# A helical minibinder against a DUF7674 domain-containing protein

## Starting design

The target is a DUF7674 domain-containing protein from Pseudomonadota, and the binder is a 68-residue miniprotein. All structures and binding outcomes described here are computed predictions rather than measurements.

Target sequence: MNQKAHRSQLIAAIKEKFPELRAEINQERGLLLYEVAVLIRFVQAKIDLGDRESVPVAYQLLNEFYMNGNLAVSSIIRDAVAEDLVLTQTKSLDRTWAFSLLPAALKAERKAWFEFMGYKPE

Starting binder sequence: SAQEQLVRYLLRIFGVDPDDDEDEPSPAQQARNALATAVILQAVAEDPNPRRARHRVRRTLLARHAAQ

Predicted starting complex, target first:
Amino acid sequence: MNQKAHRSQLIAAIKEKFPELRAEINQERGLLLYEVAVLIRFVQAKIDLGDRESVPVAYQLLNEFYMNGNLAVSSIIRDAVAEDLVLTQTKSLDRTWAFSLLPAALKAERKAWFEFMGYKPE
Amino acid sequence: SAQEQLVRYLLRIFGVDPDDDEDEPSPAQQARNALATAVILQAVAEDPNPRRARHRVRRTLLARHAAQ
Repeated sequence: MNQKAHRSQLIAAIKEKFPELRAEINQERGLLLYEVAVLIRFVQAKIDLGDRESVPVAYQLLNEFYMNGNLAVSSIIRDAVAEDLVLTQTKSLDRTWAFSLLPAALKAERKAWFEFMGYKPE
Repeated sequence: SAQEQLVRYLLRIFGVDPDDDEDEPSPAQQARNALATAVILQAVAEDPNPRRARHRVRRTLLARHAAQ
């Protein structure tokens, strides 16, 4: 019988896929919220740099654990993607490609959050 | 009560109440769990709406961490 993925599996997967994040994640041991924030900050930087290679890889990892994680894992990922990623367009920075690449389930969660708060649709 | 259930739910999603088979928390993790518990209780007391309370907890914990 399959069990939902635990936080240790998420953290191990992040470290395997993005070994450059190991040191920062290790400094944040304790609350999963802080460890995931390391990944989210990394993804934000890659979005802002236009790194169309790293962003889909990170999105796939986030989606996998959103779909298959236990309550804590899935909830932390859902909320970080919905609330913490900046996907707005500015004069100097077009992030529409990054919004378009969001996995459908996470995009739906972000849309639900925007609707709940009364934010303009993206 | 509904508020007690909301508090228990938030404790689970923020990892204060460990899932089955999780390791024992270290003393540092225990201190962080105590802080998170206090933040959760305050957020629910201020506004018991489940989605807004979850958001407020996230904002508070992330802001406190950034200030460290």

The binder's helix 3 lies along a varied stretch of the target. At one end, binder Arg51, Arg52 and His55 meet the target's aromatic Trp113 and Phe116. Binder Arg51, Arg54, Arg58 and Arg59 form salt bridges with an acidic patch made of target Asp79, Glu83 and Asp84. Farther along, binder Leu61, Leu62 and His65 cover target Leu33 and Tyr34.

Helix 1 rests against the target's Leu71, Ser75, Ile76 and Leu33, while Arg32 in helix 2 hydrogen-bonds to the backbone of target Arg29. Each design below is built on the current lead, initially this sequence, and compared with it.

## Helix 3 and the binder's loops

The first design carries R54S. Binder Arg54, in helix 3, forms a salt bridge with target Asp79 but also lies near the positively charged target Arg78. The predicted effect of R54S on binding is neutral. Serine only grazes Asp79, and the bridge from binder Arg59 to target Asp84 also disappears. Losing an attraction and a repulsion together may leave little net change. The lead is unchanged.

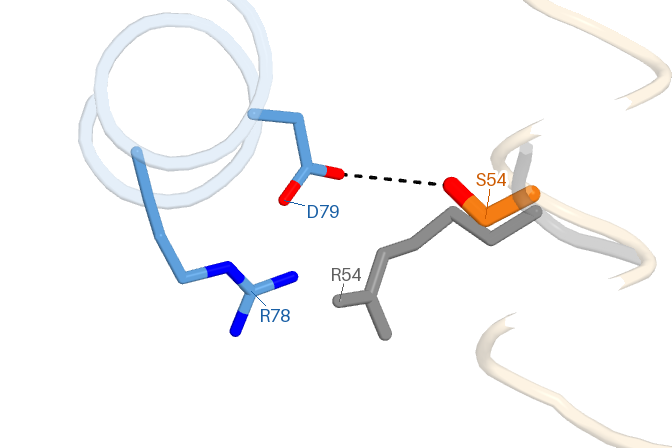
R54S beside target Arg78 and Asp79, with the old side chain in gray, the new one in orange and target residues in blue. The close-ups each come from a single predicted structure, whose polar contacts are dashed; a bond that most other predictions lack is treated as absent in the text.

Two charges in helix 3 are reversed with R54E/R58E. Arg54 sits by target Arg78 and Asp79, while Arg58 lies against target Asp79 and bridges to Glu83 and Asp84. The predicted outcome for binding is no appreciable change. Glu54 now pairs with Arg78 but neighbors Asp79, and Glu58 faces the like charges of Glu83 and Asp84. Binder Asp20 also gains a salt bridge to target Arg7. The new pairings may offset the lost ones, but neither substitution is isolated, and neither is kept.

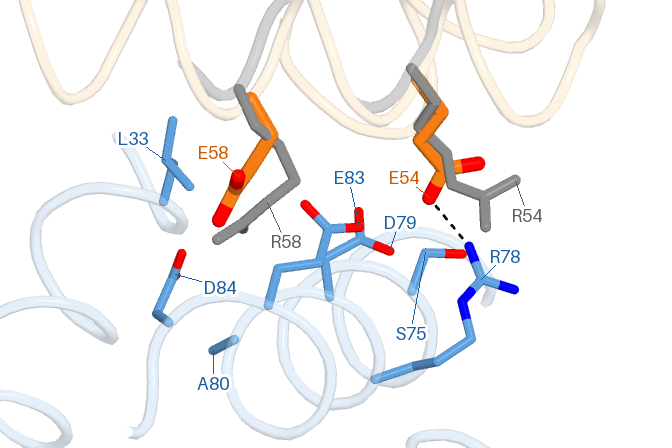
R54E/R58E with nearby target residues including Arg78, Asp79, Glu83 and Asp84.

N49D alters a binder loop residue that only brushes target Phe116. The variant's modelled grip on the target is no tighter or looser than before. Aspartate makes the same marginal contact, so the added charge probably has little to act on. The lead retains Asn49.

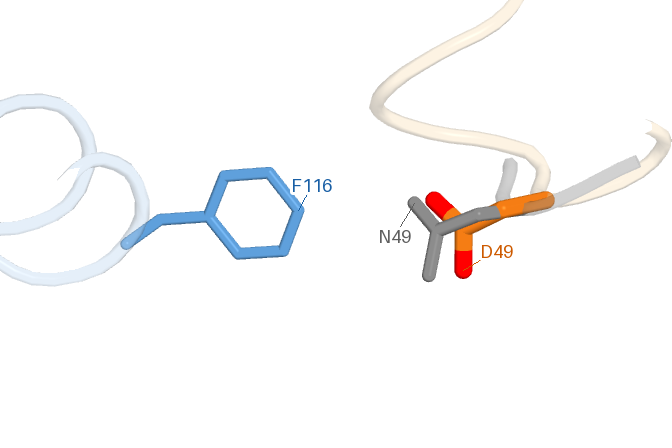
N49D near target Phe116.

R51V replaces a helix 3 arginine that bridges to target Asp79 and Glu83 and leans on Trp113 and Phe116. With R51V, the predicted interaction is undisturbed. Valine forfeits the salt bridges but still contacts both aromatic rings, which suggests that nonpolar contact is sufficient here. The substitution is not adopted.

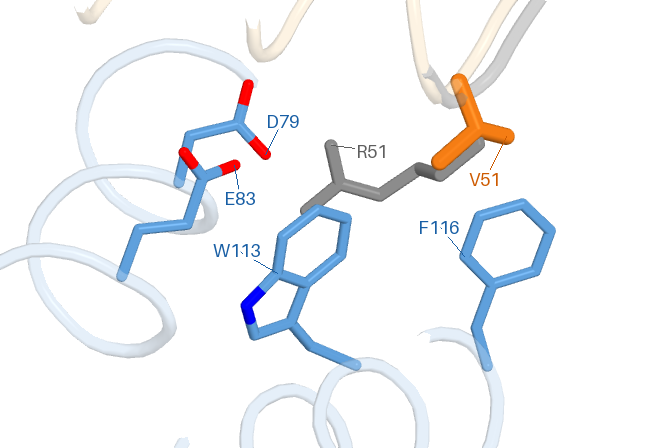
R51V with target Asp79, Glu83, Trp113 and Phe116.

E22K reverses the charge of a binder loop residue in faint contact with target Arg7. Its computed effect on binding is neutral. Lysine finds no consistent partner on the target, as might be expected at the margin of an interface, and the lead stays as it is.

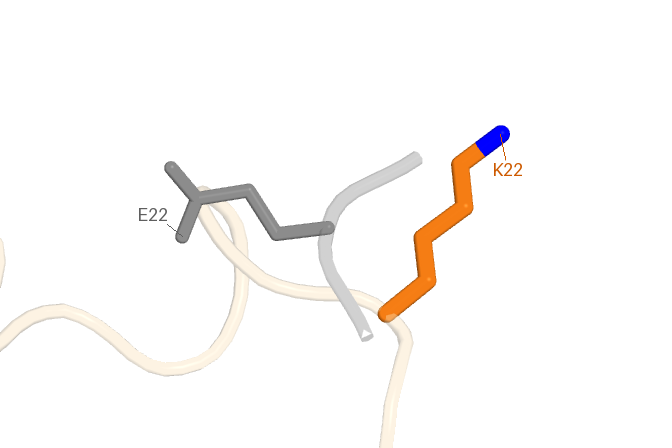
E22K, with the old binder superimposed on the new pose and no target residue near enough to be drawn.

Two valines enter helix 3 with R54V/L61V. Arg54 pairs with target Asp79, while Leu61 lies against target Leu33 and Tyr34 and makes a backbone hydrogen bond to Tyr34. The predicted outcome for binding is a steep decline. Val54 hardly reaches Asp79 and Glu83, and Val61 keeps the nonpolar contacts but loses the hydrogen bond. Binder Arg51 also loses its bridge to target Glu83. Valine is β-branched and poorly suited to helices, so two together may disturb how helix 3 sits, although this design cannot assign the loss to either. The pair is discarded.

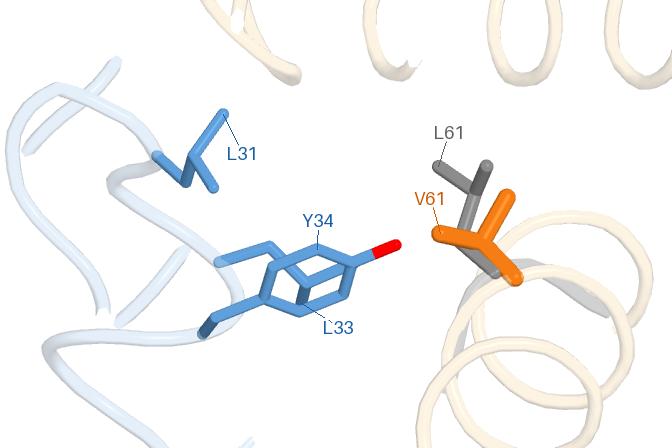
L61V, from the R54V/L61V design, with target Leu31, Leu33 and Tyr34.

D19Q/R54M changes binder Asp19, a loop residue hydrogen-bonded to target Asn70, along with the arginine that pairs with target Asp79. The variant's expected grip on the target is much the same as before. Gln19 makes no lasting contact, while Met54 lies against target Ser75 and Asp79. Either the lost polar contacts matter little or methionine compensates for them. The starting design remains the lead.

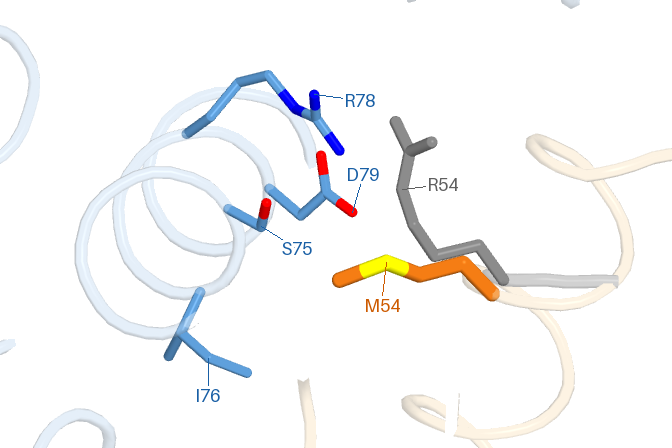
R54M, from the D19Q/R54M design, with target Ser75, Ile76, Arg78 and Asp79.

## The helix 1 face and the basic residues of helix 3

Y9R/G15L replaces Tyr9 in helix 1, which rests on target Leu71, and Gly15 in the following loop, which grazes target Arg7. Due to Y9R/G15L, the predicted interaction is reinforced. Arg9 still contacts Leu71, and Leu15 has no persistent target partner. Elsewhere, binder Asp20 gains a hydrogen bond to target Ser8, binder Leu62 reaches target Tyr34, and binder Ile13 takes over from Phe14 against target Ile76. The new side chains' own contacts do not explain the gain. Replacing a flexible glycine might reshape the loop, but neither substitution is tested alone. Both are carried forward in the new lead.

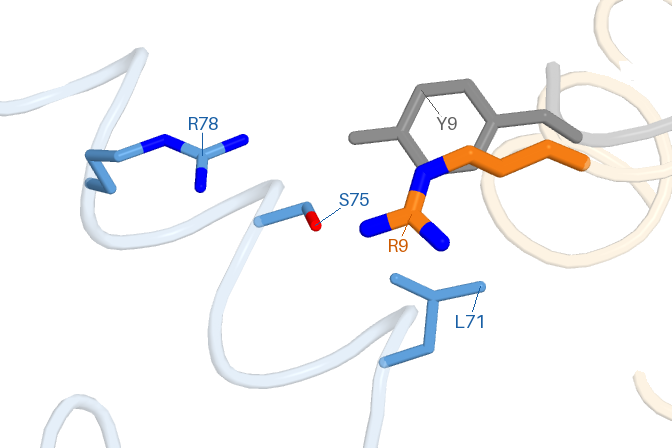
Y9R, from the Y9R/G15L design, with target Leu71, Ser75 and Arg78.

R58L places a hydrophobic residue in the middle of helix 3. In the current lead, Arg58 contacts target Leu33 and Asp79 and bridges to Glu83 and Asp84. The predicted effect of R58L on binding is strongly negative. Leucine still touches Leu33 and Asp79 but makes no salt bridges. Binder Arg51 also loses its bridges to the acidic patch, and binder Asp20 its bond to target Ser8.

Lost positive charge is an incomplete explanation, since glutamate was tolerated here alongside R54E in the starting design. A nonpolar side chain may instead shield the target's carboxylates from water without offering them a partner. The lead retains Arg58.

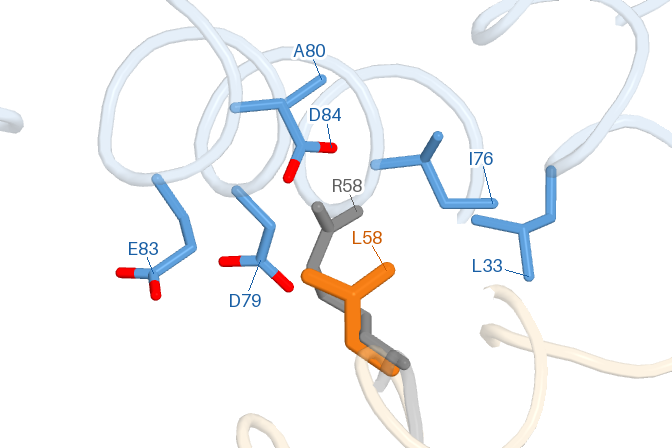
R58L with target residues including Leu33, Asp79, Glu83 and Asp84.

The adjacent position is changed with R59Q. Binder Arg59 forms a salt bridge with target Asp84. The computed outcome for binding is essentially no change. Glutamine makes only glancing contact with Glu83 and Asp84, suggesting that this bridge contributes little while Arg58 still engages both. The substitution is not kept.

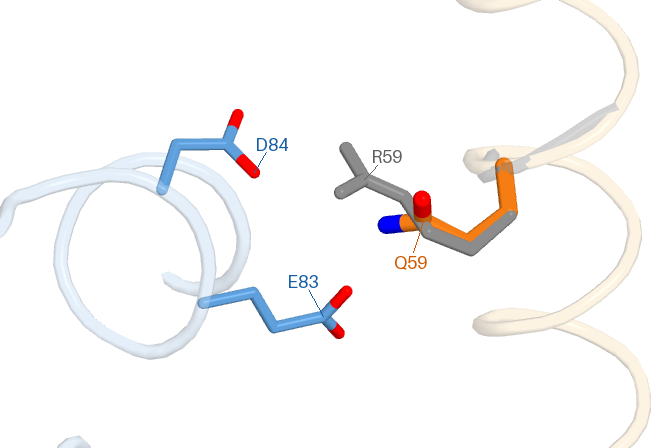
R59Q near target Glu83 and Asp84.

R52I replaces a helix 3 arginine that lies against target Phe116. The variant's predicted grip is neither tighter nor looser than the current lead's. Isoleucine preserves the contact, so the ring probably needs only a hydrocarbon surface, which either side chain supplies. The lead is unchanged.

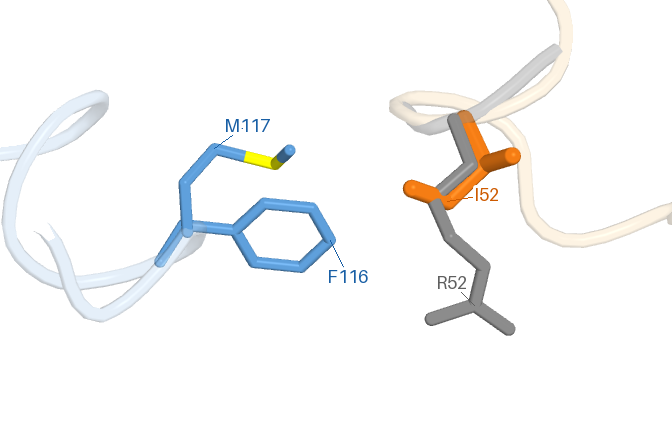
R52I with target Phe116 and Met117.

## Around the target's Leu31, Tyr34 and Asp79

R32Y alters helix 2. In the current lead, binder Arg32 bridges to target Glu28 and contacts Leu31 and Tyr34. Due to R32Y, the modelled interaction is reinforced. Tyrosine gives up the salt bridge and keeps both nonpolar contacts. Binder Asp19 gains bridges to target Arg7 and Arg29, and binder Gln29 hydrogen-bonds to the backbone of target Gly30, although binder Ile13 and Phe14 lose contact with target Ile76 and Leu33, respectively. An uncharged side chain may suit this hydrophobic spot better and let the neighboring segments settle. R32Y joins the lead.

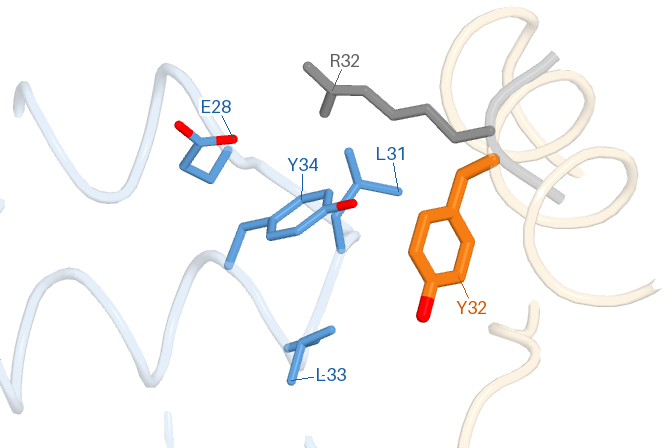
R32Y with target Glu28, Leu31, Leu33 and Tyr34.

R54D puts a short acidic residue where binder Arg54 still pairs with target Asp79 near Arg78. Its predicted effect on binding is neutral. Aspartate sits close to the negative charges of Asp79 and Glu83 with no evident penalty, perhaps because the position is open to solvent. It is not adopted.

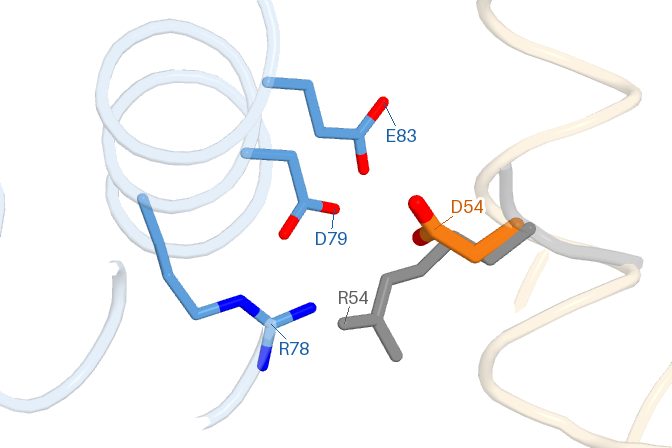
R54D with target Arg78, Asp79 and Glu83.

L61V is now made alone. In the current lead, binder Leu61 contacts target Leu33 and makes the backbone hydrogen bond to Tyr34. The expected outcome for binding is no change. Valine touches both residues and this time preserves the hydrogen bond. The earlier decline with R54V/L61V may therefore reflect Val54, the combination, or the different parent design. The lead keeps Leu61.

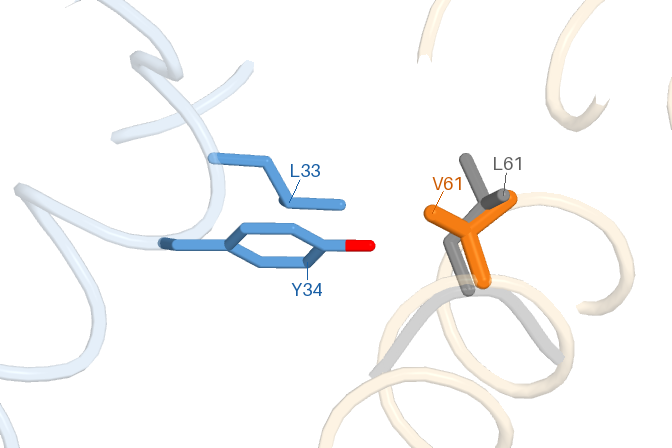
L61V with target Leu33 and Tyr34.

Y32H puts a smaller ring in place of the binder tyrosine lying against target Leu31 and Tyr34. The variant's computed grip on the target is about the same as before. Histidine maintains both contacts, implying that tyrosine's hydroxyl and extra size are dispensable. Tyr32 stays in the lead.

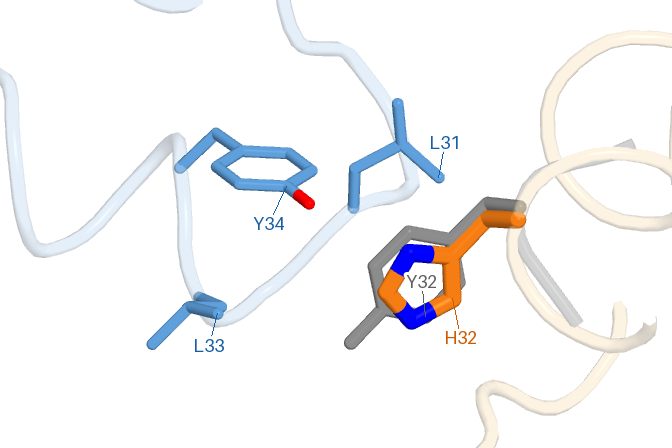
Y32H with target Leu31, Leu33 and Tyr34.

Y32M/R54N replaces that same tyrosine together with the arginine bridging to target Asp79. With Y32M/R54N, the predicted interaction is undisturbed. Met32 contacts target Leu31 and Tyr34, Asn54 hydrogen-bonds to Asp79, and binder Ile13 regains target Ile76. Position 32 thus appears not to require a ring, although methionine is seen only in this pair. Neither substitution is kept.

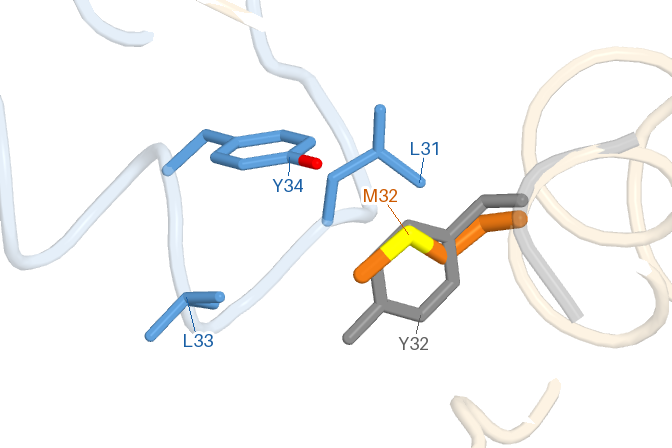
Y32M, from the Y32M/R54N design, with target Leu31, Leu33 and Tyr34.

## The resulting interface

The best design overall is Y9R/G15L/R32Y. It is predicted to bind far better than the starting design, and its interface is modelled with confidence.

Final binder sequence: SAQEQLVRRLLRIFLVDPDDDEDEPSPAQQAYNALATAVILQAVAEDPNPRRARHRVRRTLLARHAAQ

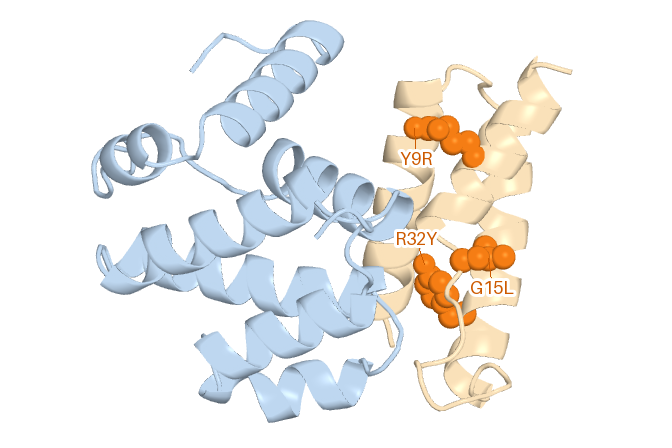
The final complex, with the target in pale blue, the binder in pale orange and side chains that differ from the start as orange spheres.

The predictions favor a binder whose helix 3 spans the target's aromatic pair, acidic patch and Leu33–Tyr34 segment. Arginine at binder position 58, facing target Glu83 and Asp84, is the best-supported choice. Positions 51 and 52 can meet target Trp113 and Phe116 with arginine or an aliphatic side chain. Position 61 accepts leucine or, in the improved design, valine, with its backbone hydrogen bond to target Tyr34 intact. Binder Ile13, His55, Leu62 and His65 also carry the interface but remain untested.

At position 32, the predictions favor a sizeable, uncharged side chain against target Leu31 and Tyr34, with histidine and methionine comparable to tyrosine. Arg9 and Leu15 are supported only as a pair. Positions 22, 49 and 59 tolerate the substitutions tried, and position 54 accepts widely differing size and charge. The changes to avoid, given their large predicted losses, are leucine at position 58 and valines at 54 and 61 together.